Design review of a nanobody against an Arthrobacter colicin immunity protein

The target was a colicin immunity domain-containing protein from Arthrobacter bambusae, possibly a single domain of the full protein. The site lay across helices and adjoining loops, and mixed aromatic side chains with charged ones, mostly acidic.

Target sequence: MVEFWWSSWIGSVAPYGVLLRLFVDRRLTADEFELVFLRLYKLDPTEWPPDLFDVLDTLFGDVDAYCADDGIRGEVGGIDADQLHQSAATALSRLEKLAG

Starting nanobody, 125 residues: EVQLVESGGGLVEAGGSLRLSCVASGLTNKIWIMAWFRQVPGQEREFVSHIYLRDDSTYYADSVKGRFTISRDNAKNAMYLQMNELKPDDTAVYYCAASIGGRGLRVSPSDYDFWGQGTQVTVSS

Co-folded model of the target and the binder:
């Protein structure tokens, strides 16, 4: 099941699915998830189908906005770790639905 | 990789108008924000304006607000800066910049991943 839940986009989306599952399952902190996701997404040259791109691009917006520091979060329009976790759970659900 | 190419610079009399263009190529679908900066020799690059590509929201430096208008054309992967009521103080090299990611204020040069080569704008008195 796990190895085939993204079979339509195997290879190009698999790293994102693994990363999302680890974070949703609380096996990564928000800071760890942010670090890995930003590097993965910014360096990835893949041109995704529109529906899949929308999932990843929407998630990237929230990862980019994540700010751990409560004191400056409002000034920069950022989100906290709980909001990021909710965004990740939504993204994982959308990704699983696209994989069929 | 993203490449940015500016055009439309030139010499214009004070009070005149110019329209700058920036055409993006490469992996452009991940760009969330595009911006114009300007630089006078010996000074740091100064923020002019930016536009968010997901909602078309715009920001302007106080020195250009009301005179400059930033816009874009998705079909052409292009961003524009309409500069009206130009002043000698607007003389600079204008740079197009772009970034993957886009939340928060993006008014510092360090906030942008990709840069064009620049186009000269000279406003004579």

All structures here were modelled, and every effect on binding was a computational judgment of a predicted interface, not a measurement. Numbering runs sequentially along each chain and follows no antibody scheme. Substitutions were always in the binder, and each candidate was made from and compared with the template, the best design up to that point. The first template was the starting nanobody, which could not be placed reliably on the target.

With Trp32Arg+Gly102Asp+Arg103Tyr engineered into the binder, the target was predicted to find it a tighter partner. A defined complex appeared. In CDR1, Arg32 formed a salt bridge with the target's Asp57 and a hydrogen bond to that residue's backbone. In CDR3, Tyr103 lay against the target's Asp64, Ala65, Val76 and Gly78, and the backbones of both Asp102 and Tyr103 hydrogen-bonded to Asp64. The Asp102 side chain also put a like charge near Asp64, a possible cost. No single substitution could take the credit, and all three were carried into the new template.

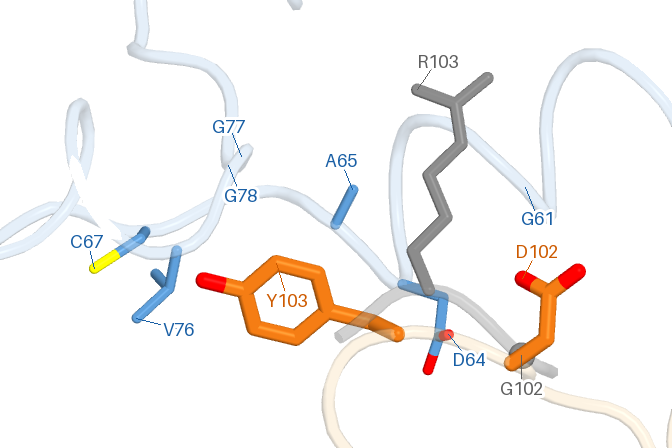
Arg103Tyr and Gly102Asp near the target's Asp64, Ala65, Val76 and Gly78, with old side chains in gray, new ones in orange and target residues in blue. Here and below, any dashes link polar atoms that lie close in one sampled model; the discussion ignores those that don't recur across predictions.

Tyr103Leu in the binder was likely to give poorer binding than the template. The tyrosine had covered the target's surface from Asp64 and Ala65 across to Val76 and Gly78, and with leucine the binding mode became uncertain. Hydrophobicity alone seemed insufficient, perhaps because this patch suited the reach and flat face of a ring.

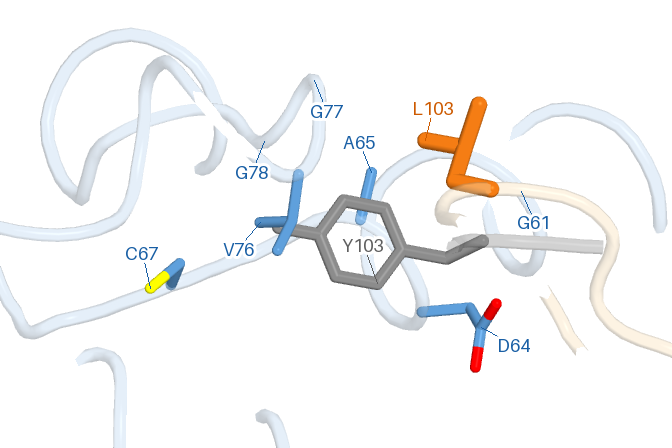
Tyr103Leu beside the target's Asp64, Ala65, Val76 and Gly78.

Against the target, the Gly101Ile variant was predicted to perform far worse than the template. Gly101 in CDR3 had only grazed the target's Phe60 and Asp64, yet replacing it left no dependable complex. A branched side chain may have had no room, or the loop may have needed a backbone conformation that glycine adopts most easily.

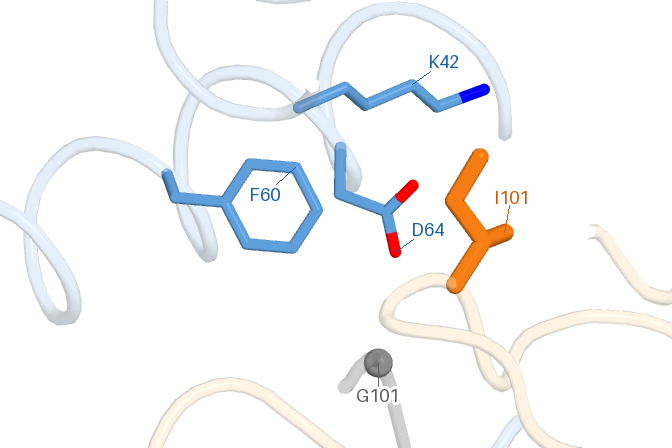
Gly101Ile beside the target's Lys42, Phe60 and Asp64.

On assessment, Arg32Ile+Gly101Ala+Asp113Asn was expected to underperform the template by a wide margin. It removed the charges behind two salt bridges, from Arg32 to the target's Asp57 and from Asp113 in CDR3 to the target's Lys42, while adding a methyl group at 101. The binder had no clear placement, and the loss could not be divided among the three.

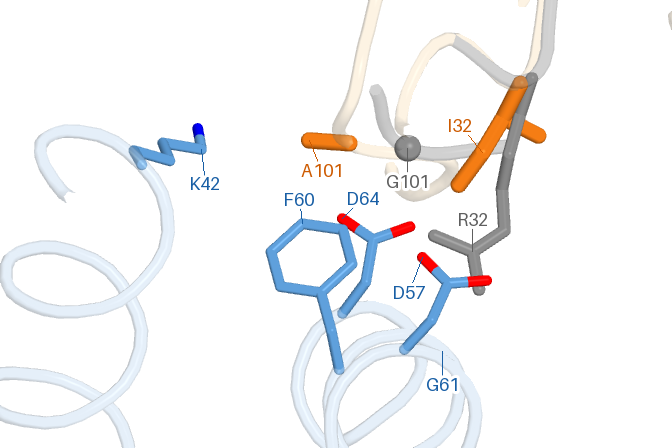
Arg32Ile and Gly101Ala, overlaid on the template's pose, near the target's Asp57, Phe60 and Asp64.

Given Asn29Tyr, the binder was predicted to become a looser partner for the target. Asn29 in CDR1 had rested against the target's Phe53. Although a tyrosine could in principle stack there, no reliable arrangement emerged, which suggested that the larger side chain was hard to accommodate.

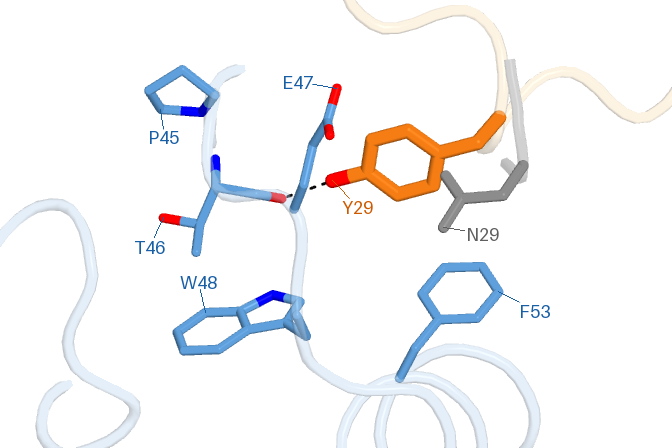
Asn29Tyr near the target's Glu47, Trp48 and Phe53.

Lys30Leu likely made a much poorer binder than the template. Lys30 in CDR1 had lain along the target's Tyr41 and hydrogen-bonded to the backbone of Tyr41 and Asp44. Leucine offered nonpolar surface but no side-chain donor for backbone carbonyls, which probably explained why the complex was no longer well defined.

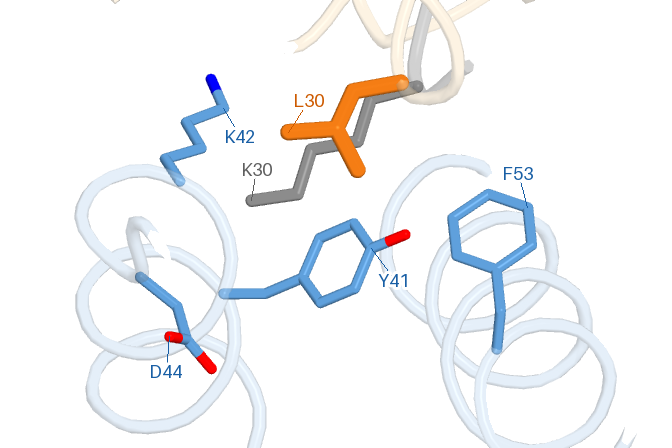
Lys30Leu, overlaid on the template's pose, beside the target's Tyr41 and Asp44.

The Asn29Asp+Arg32Gly+Arg106Met variant fared far worse than the template in the prediction. It put a charge where Asn29 had met the target's Phe53 and removed two salt bridges, from Arg32 to the target's Asp57 and from Arg106 in CDR3 to the target's Asp64. All three shifts made the binder more negative against an acidic surface, a plausible joint reason for its failure to settle into position.

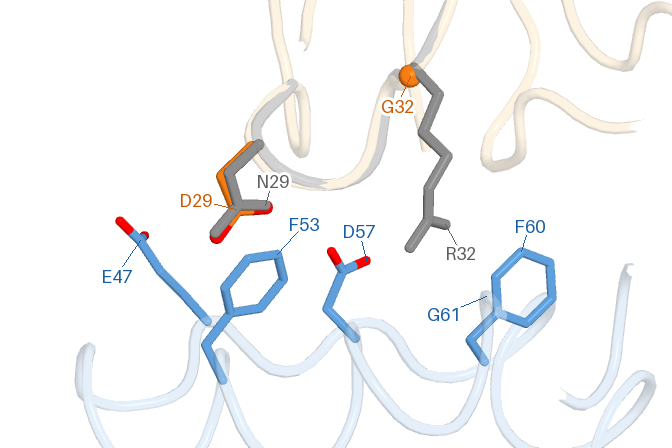
Arg32Gly and Asn29Asp, overlaid on the template's pose, near the target's Phe53 and Asp57.

Assessed next, Leu27Ile+Tyr103Leu+Arg106Ser was computed to underperform the template, and its placement was uncertain. Leu27 in CDR1 had touched the target's Pro45 and Glu47, while Tyr103 and Arg106 had both engaged the target's Asp64. Tyr103Leu alone had produced a comparable decline, so this candidate said little about the other two substitutions.

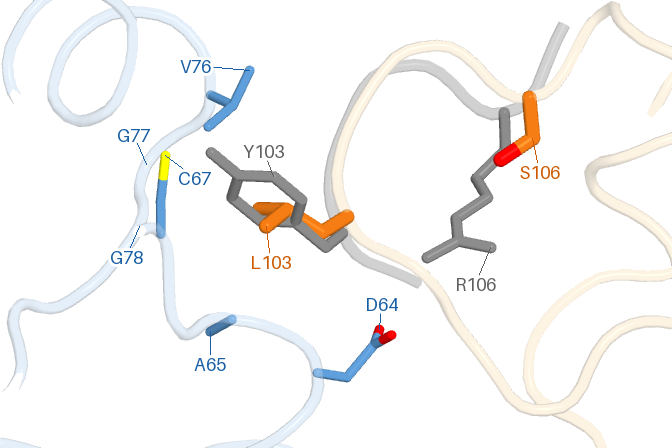
Tyr103Leu and Arg106Ser near the target's Asp64, Ala65 and Val76.

If it carried Asn29Asp+Ile100Thr+Gly101Tyr, the binder was expected to be a much looser partner. Ile100 in CDR3 had sat against the target's Lys42 and Phe60, where threonine offered less nonpolar surface. The candidate also put a bulky residue at 101 and a charge beside the target's Phe53. No credible complex formed, and any of the three could have contributed.

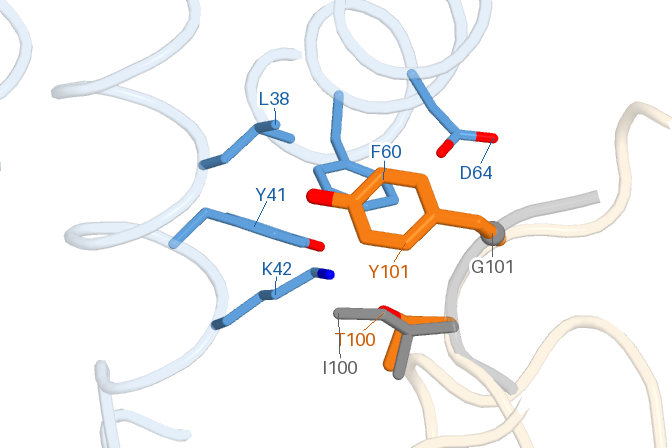
Ile100Thr and Gly101Tyr, overlaid on the template's pose, near the target's Tyr41, Lys42 and Phe60.

Lys30Arg in the binder was likely to give better binding than the template. Arginine kept the lysine's contact with the target's Tyr41 and its hydrogen bonds to the backbone of Tyr41 and Asp44. It added a bond to the backbone of Thr46 and a contact with Trp48. The flat guanidinium group, with several donors, appeared well suited to carbonyls flanked by aromatic rings. This candidate became the template.

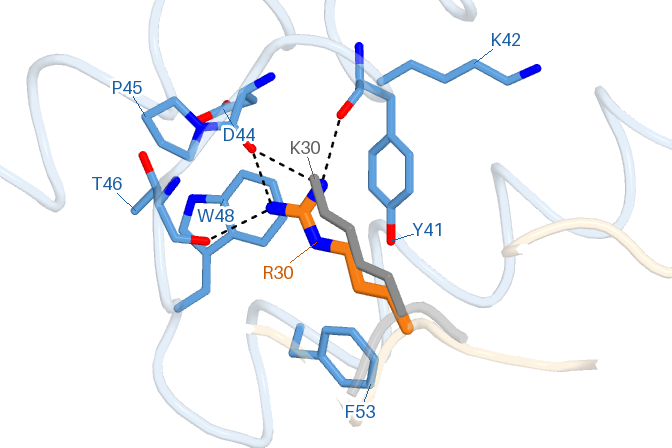
Lys30Arg among the target's Tyr41, Asp44, Thr46 and Trp48.

Against the target, Arg30Asp was modelled as performing far worse than the template. Aspartate was shorter, negative and unable to donate the arginine's hydrogen bonds to the target's Tyr41, Asp44 and Thr46, and the binder lost its defined position. Together with leucine, it pointed to a need for a long, positively charged donor.

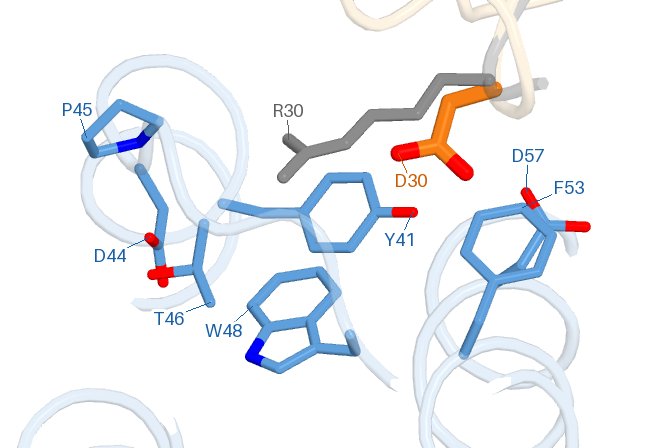
Arg30Asp, overlaid on the template's pose, near the target's Tyr41, Asp44, Thr46 and Trp48.

When assessed, Arg32Ser+Gly101Arg+Tyr103His fell far below the template in predicted binding. It gave up the salt bridge to the target's Asp57, replaced the glycine with a long side chain, and offered a smaller, more polar ring to the target's Ala65 and Val76. The resulting model was too uncertain to show which mattered most.

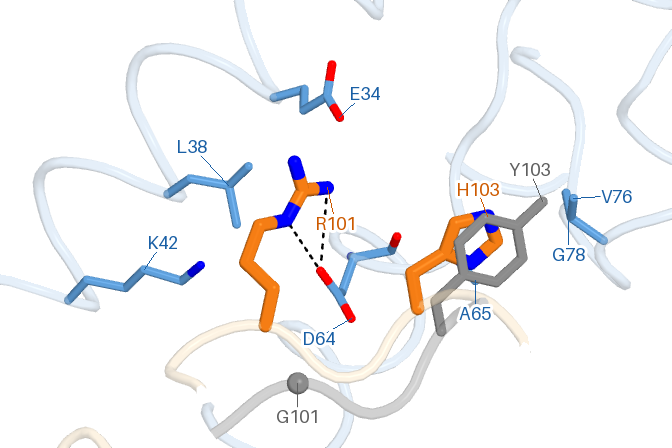
Tyr103His and Gly101Arg near the target's Lys42, Asp64, Ala65 and Val76.

With Arg32Asp built in, the target was predicted to find the binder a much looser partner, and no trustworthy complex remained. The arginine had held the target's Asp57 by both side chain and backbone, whereas aspartate would have faced it with a like charge. This isolated position 32 as important, although it could not separate lost attraction from added repulsion.

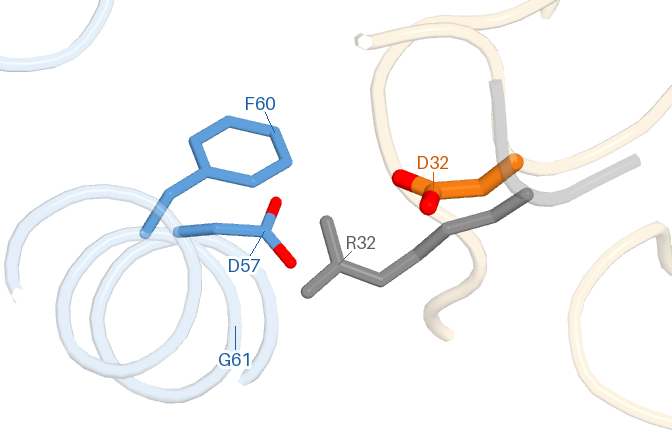
Arg32Asp beside the target's Asp57, Phe60 and Gly61.

Arg106Tyr left the binder likely on par with the template. The salt bridge to the target's Asp64 gave way to a glancing contact, so that ion pair apparently contributed little, perhaps because CDR3 also held Asp64 through its backbone. The template kept Arg106.

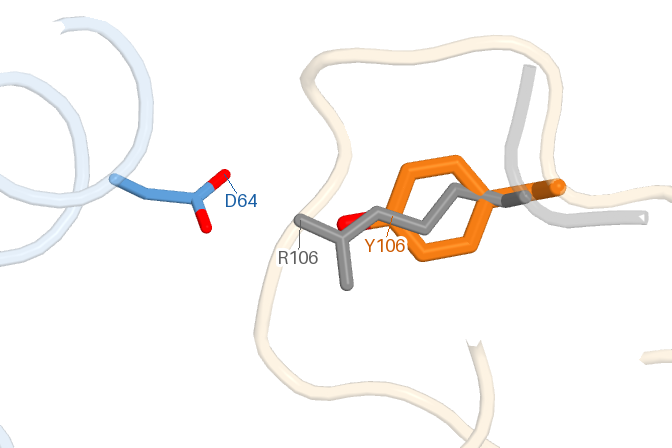
Arg106Tyr beside the target's Asp64.

The Arg32Gln+Tyr103Arg+Asp113Arg variant was computed to perform far worse than the template, with no clear binding mode. It neutralized the partner of the target's Asp57, took the ring away from the target's Ala65 and Val76, and turned the partner of the target's Lys42 into a like charge. The effects were inseparable, but extra positive charge did not appear to compensate for disrupting specific pairings.

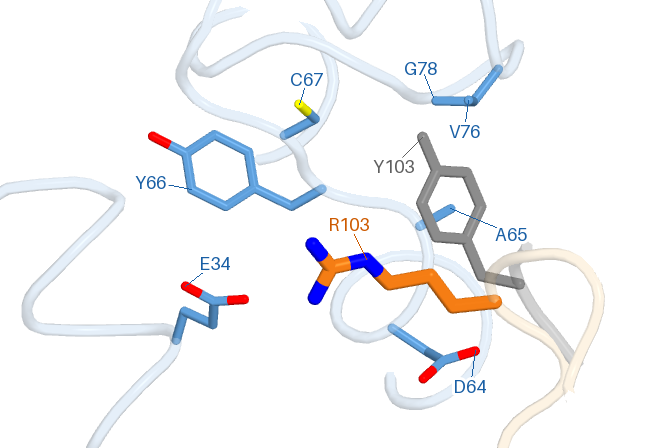
Tyr103Arg, overlaid on the template's pose, near the target's Asp64, Ala65, Val76 and Gly78.

On assessment, Ile100Phe was predicted to outperform the template by a wide margin. Phenylalanine met the same target residues that isoleucine did in this template, Tyr41, Lys42 and Phe60, so the gain did not come from new partners. The larger ring probably filled the space between the two aromatics and the lysine's aliphatic stem more completely. The substitution was kept.

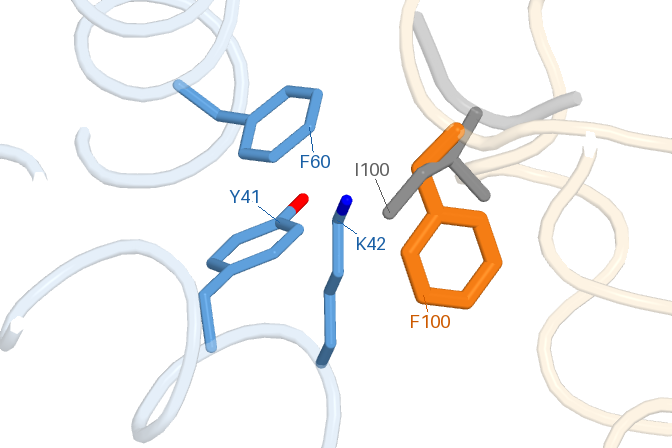
Ile100Phe among the target's Tyr41, Lys42 and Phe60.

That candidate was the best overall, carrying Lys30Arg+Trp32Arg+Ile100Phe+Gly102Asp+Arg103Tyr. It had a confidently modelled interface and was predicted to bind far better than the starting nanobody.

Final sequence: EVQLVESGGGLVEAGGSLRLSCVASGLTNRIRIMAWFRQVPGQEREFVSHIYLRDDSTYYADSVKGRFTISRDNAKNAMYLQMNELKPDDTAVYYCAASFGDYGLRVSPSDYDFWGQGTQVTVSS

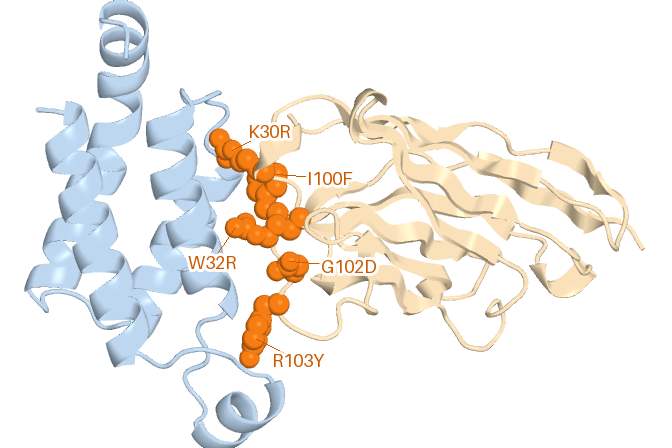
The whole final complex, with the target in pale blue, the binder in pale orange and side chains that differ from the start as orange spheres.

For this target, the predictions favored two basic residues in CDR1 and two aromatic residues in CDR3. Position 30 did best as arginine, donating hydrogen bonds to the target's backbone at Tyr41, Asp44 and Thr46, and position 32 as arginine paired with the target's Asp57. Position 100 preferred phenylalanine against the target's Tyr41, Lys42 and Phe60. Position 103 preferred tyrosine over the target's Ala65 and Val76, and in the final model it also hydrogen-bonded to the backbone of Gly78.

Support came from the binder's Leu27 on the target's Pro45, Asn29 on Phe53, Arg54 of CDR2 with Asp57, and Asp113 with Lys42. Of these, only Asn29 was changed on its own. Asp102 was never isolated either, so its charge near the target's Asp64 remained an open question, while position 106 tolerated tyrosine. The predictions argued against acidic residues at 30 or 32, leucine at 30 or 103, and tyrosine at 29. They also favored keeping Gly101, since every candidate that replaced it did far worse, though only isoleucine was tried there alone.